Biochemist: The target is an ImmA/IrrE family metallo-endopeptidase from Acidithiobacillus ferrooxidans, possibly just one domain of it: MAKTKAEQFLNSLGSEIAPAEAFVPVNLPETLVDCGIRLCFDGELDEEIMAKLEIVGQKKTLRLNPLDNPYRFENRYLVAHVLGHYALHCQPGADYIIVERRRDFHDFSKRFWPGVEQEAAAFANDLLLPVEACRLVAKKFWDKSQDQPSCEREHFWRGHFASIFEVNSLYLGDRLRLFGLM

The starting design is a 92-residue minibinder: VTLNDDDDGSVDYARFELNGKPVLVILYRDDGELVVSVRIDKKSKQYRIRRPEQRVELPDGNEATIRQDGDEVVVRIEDDDDREEVRLRRRR

Predicted starting complex, target first:
Amino acid sequence: MAKTKAEQFLNSLGSEIAPAEAFVPVNLPETLVDCGIRLCFDGELDEEIMAKLEIVGQKKTLRLNPLDNPYRFENRYLVAHVLGHYALHCQPGADYIIVERRRDFHDFSKRFWPGVEQEAAAFANDLLLPVEACRLVAKKFWDKSQDQPSCEREHFWRGHFASIFEVNSLYLGDRLRLFGLM
Amino acid sequence: VTLNDDDDGSVDYARFELNGKPVLVILYRDDGELVVSVRIDKKSKQYRIRRPEQRVELPDGNEATIRQDGDEVVVRIEDDDDREEVRLRRRR
Repeated sequence: MAKTKAEQFLNSLGSEIAPAEAFVPVNLPETLVDCGIRLCFDGELDEEIMAKLEIVGQKKTLRLNPLDNPYRFENRYLVAHVLGHYALHCQPGADYIIVERRRDFHDFSKRFWPGVEQEAAAFANDLLLPVEACRLVAKKFWDKSQDQPSCEREHFWRGHFASIFEVNSLYLGDRLRLFGLM
Repeated sequence: VTLNDDDDGSVDYARFELNGKPVLVILYRDDGELVVSVRIDKKSKQYRIRRPEQRVELPDGNEATIRQDGDEVVVRIEDDDDREEVRLRRRR
């Protein structure tokens, strides 16, 4: 099976990629340290800015807006999305300022996203929600899901996937649809 | 030992060797809860800080003590031949 861009990125950092049967959610603080990216929560950011990745010379800083974590795992998806830009859209030695704005991140159909945003979103999904791990989880809990009333099955899957992969329920739609779970 | 010397970050870390193996200790906040992540060689574990002092088993089976000391978190790792103590600053 061909490696995803997210897997290629983790391999380039020297990280072990566990088989899908032994899946462990990616350790994003370690990944950021391995990239040399300093993470901070910056209360001085404009309210409309969810995250800003600044690459200036050798210094790499990811600033997160403290307002954007109403749920335990929201920062994980946002961080993974920005890592997609870092891994896919940044050339070594060049300077960058990459801004994720709240309006652009949450409010629109993805059909209006630039191609680089779609690539970063796909990277985030592959990093946090690897397809083979998701397939195994769907298989493992299928019978229990069928014990649920039909109207409660989406909530069942969102809860299980959010817990297992440590991703905010709001960002699970694409993966759950991929496996016909919603 | 490589230490993060920036005071404006929300993540602090230390890198060092213990018995020839690389060790990375990271302190961060996850949804209001302080977390210590320890990587020894290529194995990691995360420990949520819920008490002023707690004993934990590291990825290599050795024991460590995670202690809160003012605005710092102190991780003391003990091995047969080596002992390392790192201080990580609690951030916002």

How does it sit?

Structural biologist: The binder lays a sheet across a target helix. Its Y13, L24, I26 and Y28 cover the target's P29, E30 and V33, and its R15 hydrogen-bonds to the backbone of V33. Binder R39 forms salt bridges with target E30 and D34, while binder S37 and S44 hydrogen-bond to E30. A binder loop follows a target strand, with D6 at target R38 and S10 and V11 at target L39. All the structures and binding outcomes here are computed, with no affinity measurements behind them.

Biochemist: The first mutant has L to I at position 24 and R to P at position 92. In the binder's second strand, L24 rests on target V33, while the terminal R92 has no lasting contact. How does the pair change affinity?

Structural biologist: It probably lowers it a great deal, and no reliable binding pose is predicted. Isoleucine branches closer to the backbone and may fit V33 poorly, but its effect cannot be separated from the proline's.

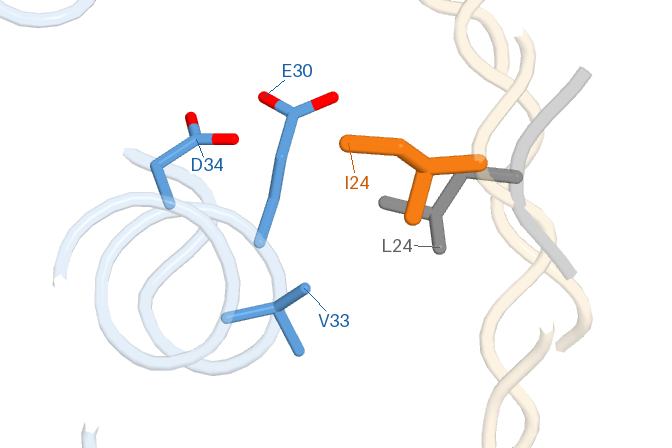
L to I at binder position 24 near target E30, V33 and D34, with the old side chain gray, the new one orange and target residues blue. The close-ups each come from a single predicted structure, whose polar contacts are dashed; the text goes by what most predictions agree on, which may be fewer bonds.

Biochemist: Does L to R at position 24 alone, replacing that same leucine against target V33, compromise recognition?

Structural biologist: Yes, predicted recognition suffers, and the binder's placement becomes uncertain. Acidic target residues lie nearby, but a charged side chain is presumably a poor cover for the nonpolar valine.

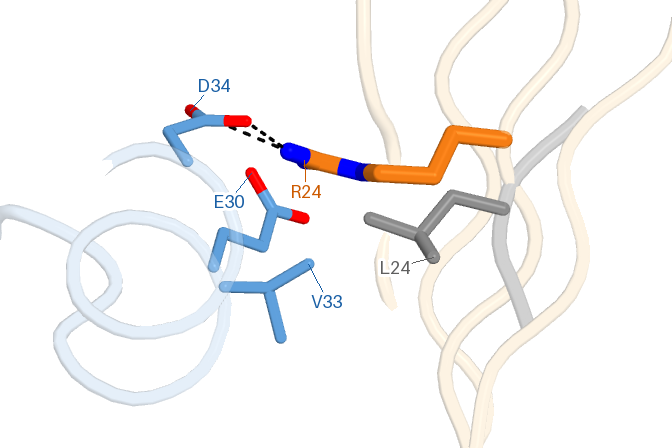
L to R at binder position 24, with target E30, V33 and D34.

Biochemist: Binder S37, in the third strand, hydrogen-bonds to target N27 and E30. With S to E at position 37, is binding tightened or loosened?

Structural biologist: Greatly loosened, by the look of the prediction, which offers no convincing pose. Glutamate is larger than serine and would bring a negative charge up to target E30, so crowding and repulsion are both plausible.

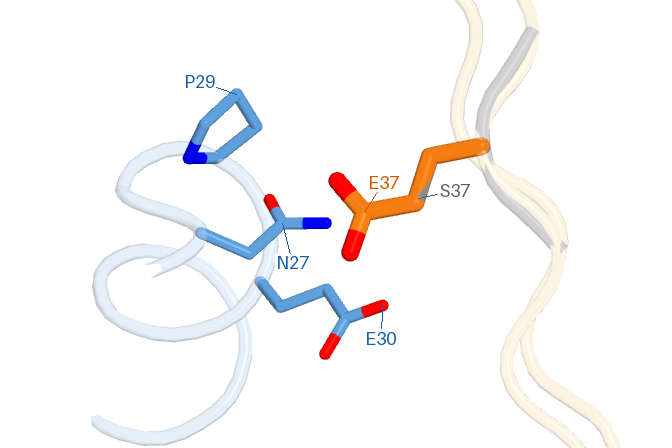
S to E at binder position 37, overlaid on the parent's pose, with target N27, P29 and E30.

Biochemist: Binder R51 sits in a loop with no regular target contact. Tell me whether R to E at position 51 gains or loses affinity.

Structural biologist: It gains predicted affinity, and this mutant becomes the parent. E51 has no regular contact either, and binder D6 stops packing against target R38, so the contacts don't explain the gain.

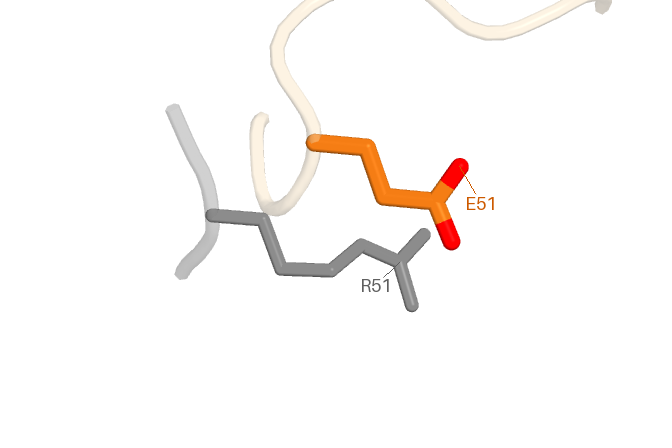
R to E at binder position 51, with no target residue near enough to draw.

Biochemist: In this parent, the binder's loop residue D8 pairs with target R38, and its third-strand R39 with target E30 and D34. Do D to F at position 8 and R to G at position 39 leave binding intact?

Structural biologist: No, they are predicted to impair it severely, leaving no dependable pose. Both substitutions remove charge pairing, and glycine may also destabilize the strand. Either could be responsible.

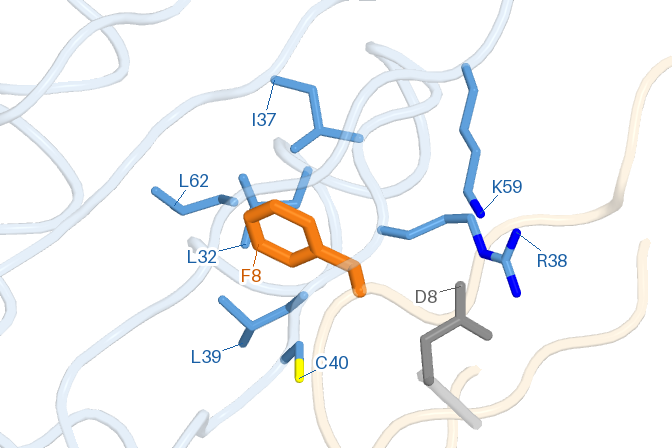
D to F at binder position 8, overlaid on the parent's pose, with target residues including R38, L39, C40 and K59.

Biochemist: Take R to E at position 39 with R to K at position 92. The first arginine bridges target E30 and D34, and the second has no stable partner. Does the binder attach better than before?

Structural biologist: No, it is expected to attach far less well, and its position is unresolved. A glutamate facing the target's acids should be repelled. That seems likelier to matter than the conservative change at the tail, though neither is isolated.

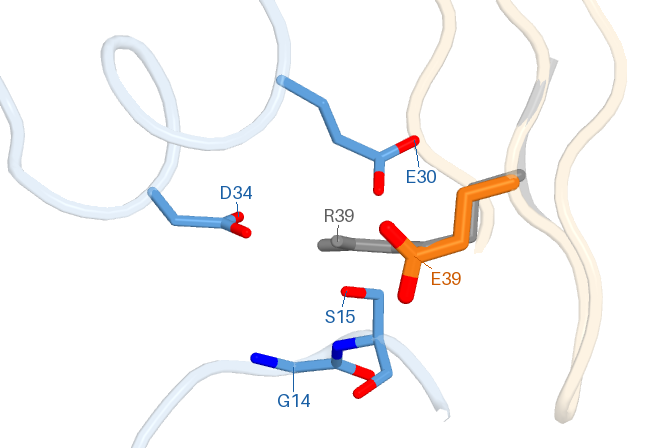
R to E at binder position 39, overlaid on the parent's pose, with target G14, S15, E30 and D34.

Biochemist: How does D to P at position 8, with R to G at position 39, change affinity? Again the old residues form salt bridges, to target R38 and to target E30 and D34 respectively.

Structural biologist: It probably lowers it sharply, with no credible complex predicted. Proline and phenylalanine at position 8 fare alike alongside G39. That fits a need for the binder's arginine, although both mutants also lack D8.

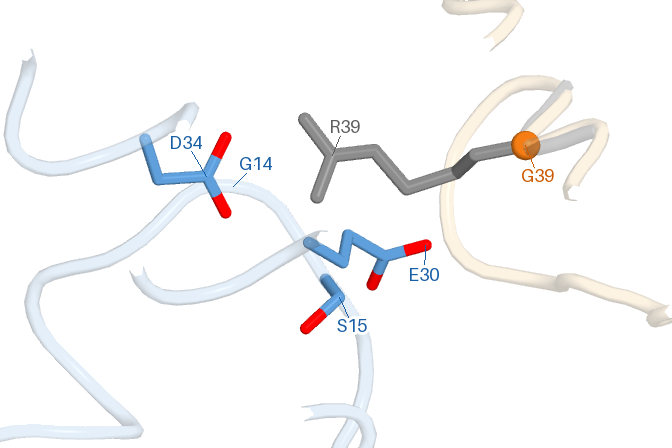
R to G at binder position 39, overlaid on the parent's pose, with target G14, S15, E30 and D34.

Biochemist: The binder's loop residue V11 lies against target L39. Does V to I at position 11 compromise recognition?

Structural biologist: No, predicted recognition improves greatly, and this is the new parent. I11 keeps the contact with target L39 and also reaches target P29. The extra carbon probably fills a nonpolar space between the target's strand and helix, while preserving valine's branching.

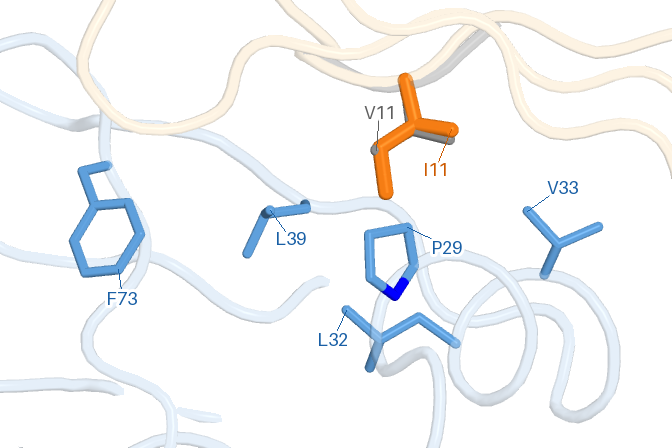
V to I at binder position 11, with target P29, L32, V33, L39 and F73.

Biochemist: Now I to M at position 11 and R to N at position 39. Binder I11 touches target P29 and L39, and binder R39 pairs with target E30 and D34. Is binding tightened or loosened?

Structural biologist: Much loosened in the prediction, with no settled pose. Asparagine lacks arginine's reach and charge, and flexible methionine may fill the nonpolar space less snugly. Their shares of the loss are unknown.

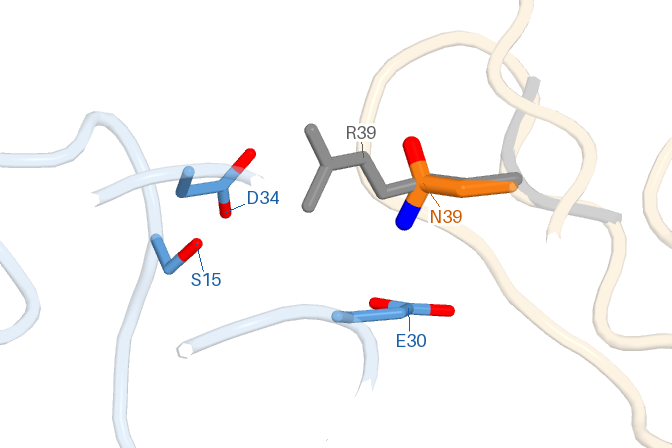
R to N at binder position 39, overlaid on the parent's pose, with target S15, E30 and D34.

Biochemist: Binder R29, in the second strand, and R90, near the tail, have no persistent target contacts. Tell me whether R to E at position 29 with R to K at position 90 gains or loses affinity.

Structural biologist: It gains computed affinity, and both substitutions pass into the parent. E29 grazes target R72 and F73, while K90 has no stable partner. An acid near R72 could be favorable, but such faint contact doesn't establish which substitution helps.

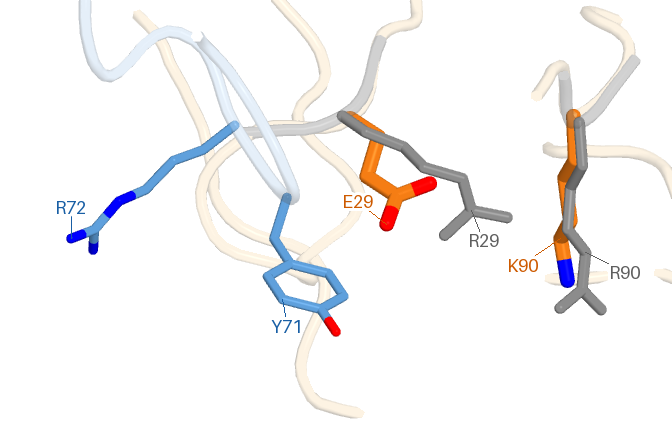
R to E at binder position 29 and R to K at position 90, with target Y71 and R72.

Biochemist: The binder's loop residue D5 only brushes target R38, and its first-strand R15 now forms a salt bridge with target D34. Do D to Y at position 5 and R to I at position 15 leave binding intact?

Structural biologist: No, predicted binding is badly impaired, and no trustworthy pose emerges. Isoleucine cannot pair with D34, which is a plausible cause, but the bulky tyrosine could also disturb the loop.

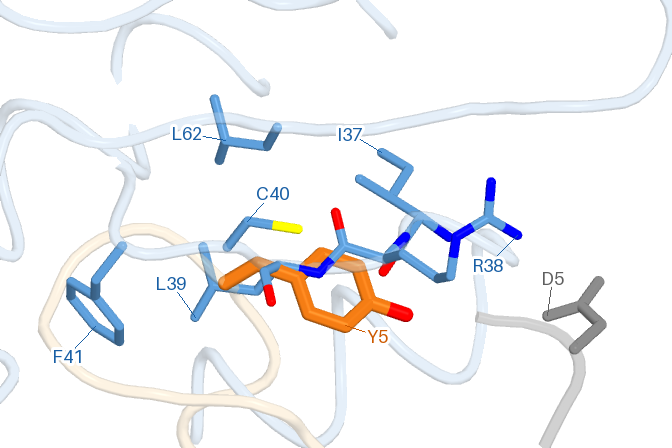
D to Y at binder position 5, overlaid on the parent's pose, with target residues including R38, L39, C40 and F41.

Biochemist: Consider L to R at position 24 on this parent, together with R to E at position 92. L24 covers target V33, and R92 now skims target F41. Does the binder attach better?

Structural biologist: No, it is modelled as attaching far less well. R24 leaves V33 and forms salt bridges with target E30 and D34, while E92 has no lasting contact. Binder R15 trades its bridge to D34 for a hydrogen bond to the V33 backbone. Binder R39 stops packing against E30, though binder S37 and Q46 gain contacts there. The new arginine may simply compete for acids that already have partners, at the cost of nonpolar packing. E92 could also contribute.

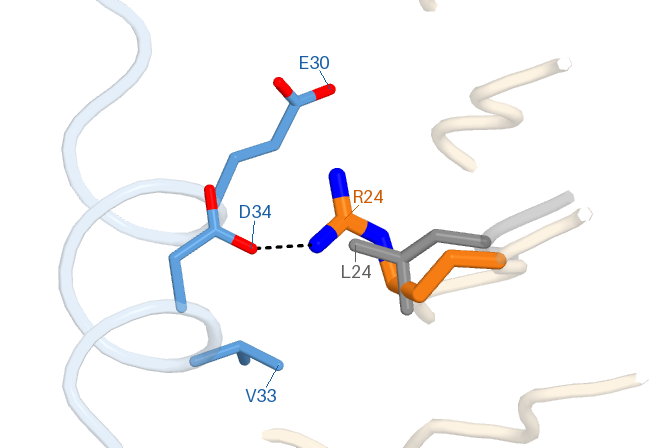
L to R at binder position 24, shown beside target E30, V33 and D34.

Biochemist: How do D to H at position 30 and D to G at position 80 change affinity? Binder D30, in the second strand, lies against target R72 and F73 and hydrogen-bonds to the F73 backbone. D80 is in a loop with no regular contact.

Structural biologist: They probably leave it about unchanged, so the parent stays. H30 only grazes R72, and G80 has no stable partner. The aspartate's contacts at this edge seem dispensable, unless the glycine offsets their loss.

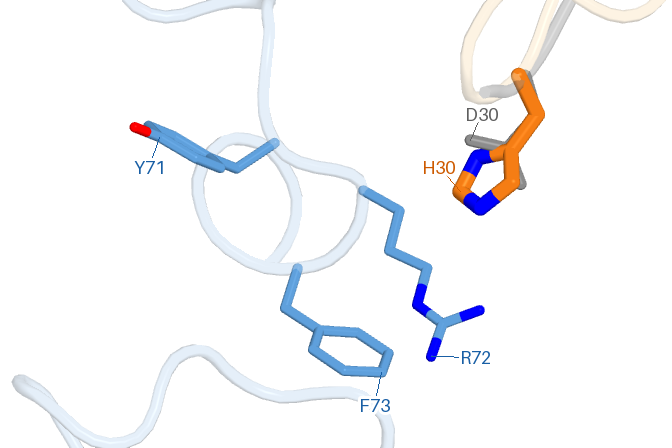
D to H at binder position 30, with target Y71, R72 and F73.

Biochemist: Binder L24 rests on target V33, while Y28, on the same strand, touches target P29 and F73 and hydrogen-bonds to N27. Do L to M at position 24 and Y to M at position 28 compromise recognition?

Structural biologist: Yes, severely, according to the prediction. M24 touches target V33 and E30, but M28 keeps only P29. The binder's loop also shifts: G9 and I11 gain backbone hydrogen bonds to target F41 and L39, while S10 loses its backbone pairing with L39 and its contact with F41, and I11 loses P29. Methionine lacks tyrosine's ring and hydroxyl, which may explain the loss, but M24 cannot be cleared.

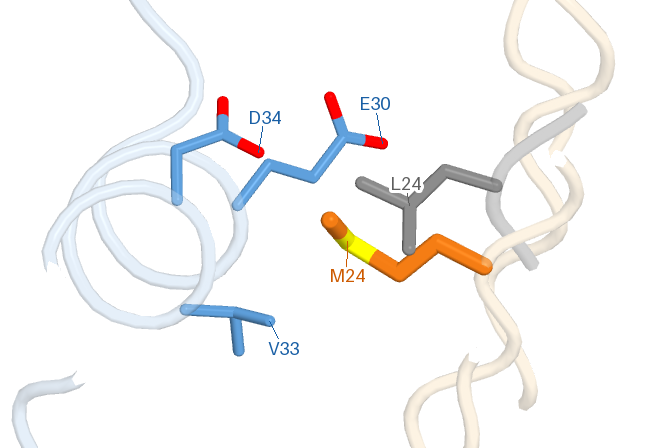
L to M at binder position 24, with target E30, V33 and D34.

Biochemist: Binder E29 lightly touches target R72 and F73. With E to R at position 29, restoring the original residue, is binding tightened or loosened?

Structural biologist: Seemingly neither, in the prediction, and the parent keeps E29. Arginine brushes the same residues, so charge here appears to matter little. That weakens the case for crediting the earlier gain to glutamate, and the contacts offer no explanation through K90 either.

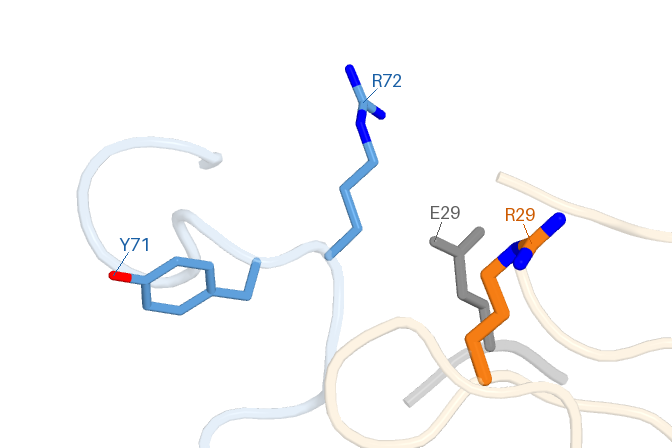
E to R at binder position 29, with target Y71 and R72.

Biochemist: Binder Y13, in the first strand, sits against target V33. Tell me whether Y to H at position 13 gains or loses affinity.

Structural biologist: Neither; predicted affinity is about the same, and the parent keeps Y13. Histidine maintains the V33 contact, suggesting that a smaller flat ring is enough.

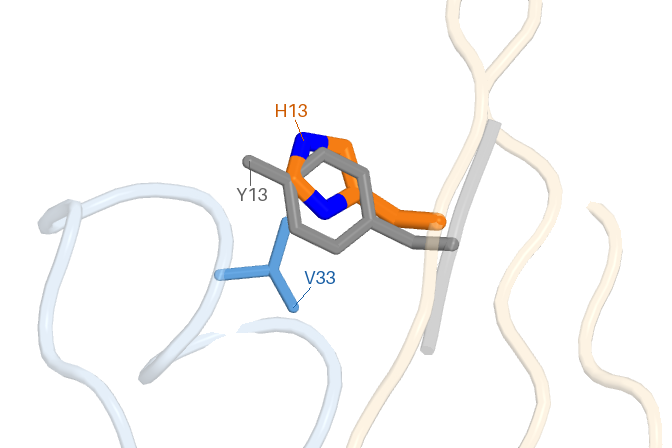
Y to H at binder position 13, with target V33.

Biochemist: The binder's loop residue D8 now touches target C40 and forms a salt bridge with target R63. Does D to R at position 8 leave binding intact?

Structural biologist: No, it impairs predicted binding. R8 makes no lasting target contact. The likely reason is that it removes the charge pair and brings a positive side chain toward a positive patch.

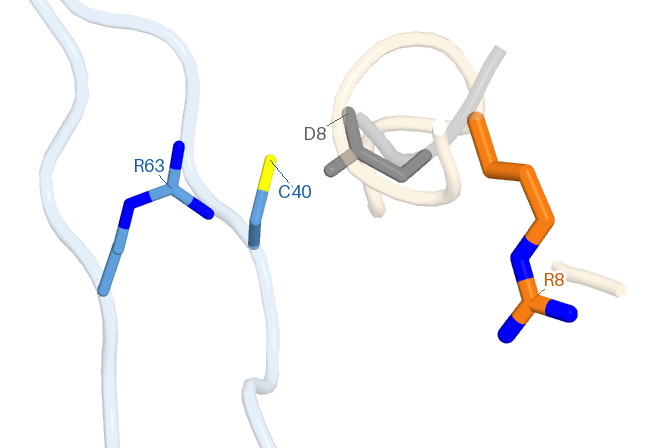
D to R at binder position 8, with target C40 and R63.

Biochemist: Which design comes out best overall?

Structural biologist: The current parent, with V to I at position 11, R to E at positions 29 and 51, and R to K at position 90. Its interface is confidently modelled, and it is predicted to bind far better than the starting design: VTLNDDDDGSIDYARFELNGKPVLVILYEDDGELVVSVRIDKKSKQYRIREPEQRVELPDGNEATIRQDGDEVVVRIEDDDDREEVRLRKRR

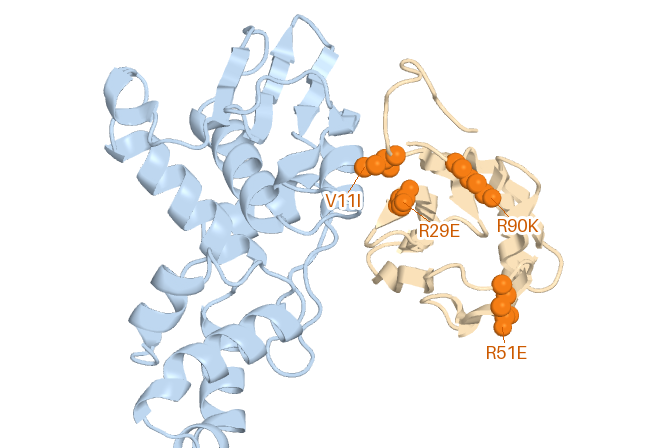
The whole final complex, with the target pale blue, the binder pale orange and side chains that differ from the start as orange spheres.

Biochemist: What does this target want from a binder?

Structural biologist: The predictions favor close nonpolar packing bordered by complementary charges. Isoleucine at binder position 11 spans target P29 and L39 and gives the clearest gain from a single substitution, beside S10 pairing with the target's strand. Target V33 is best covered by leucine at position 24, with I26 alongside and tyrosine or histidine at 13. Tyrosine at 28 and arginines at 15 and 39, facing the target's acidic helix, look worth keeping, although they were only replaced alongside other substitutions. Position 8 favors an acid near target R63. Positions 29 and 30 appear tolerant, and E51 helps for no evident reason.

The predictions argue against glutamate at binder position 37 or 39 near target E30, against arginine at position 8, and against giving up the leucine at 24 for arginine, even when that makes new salt bridges.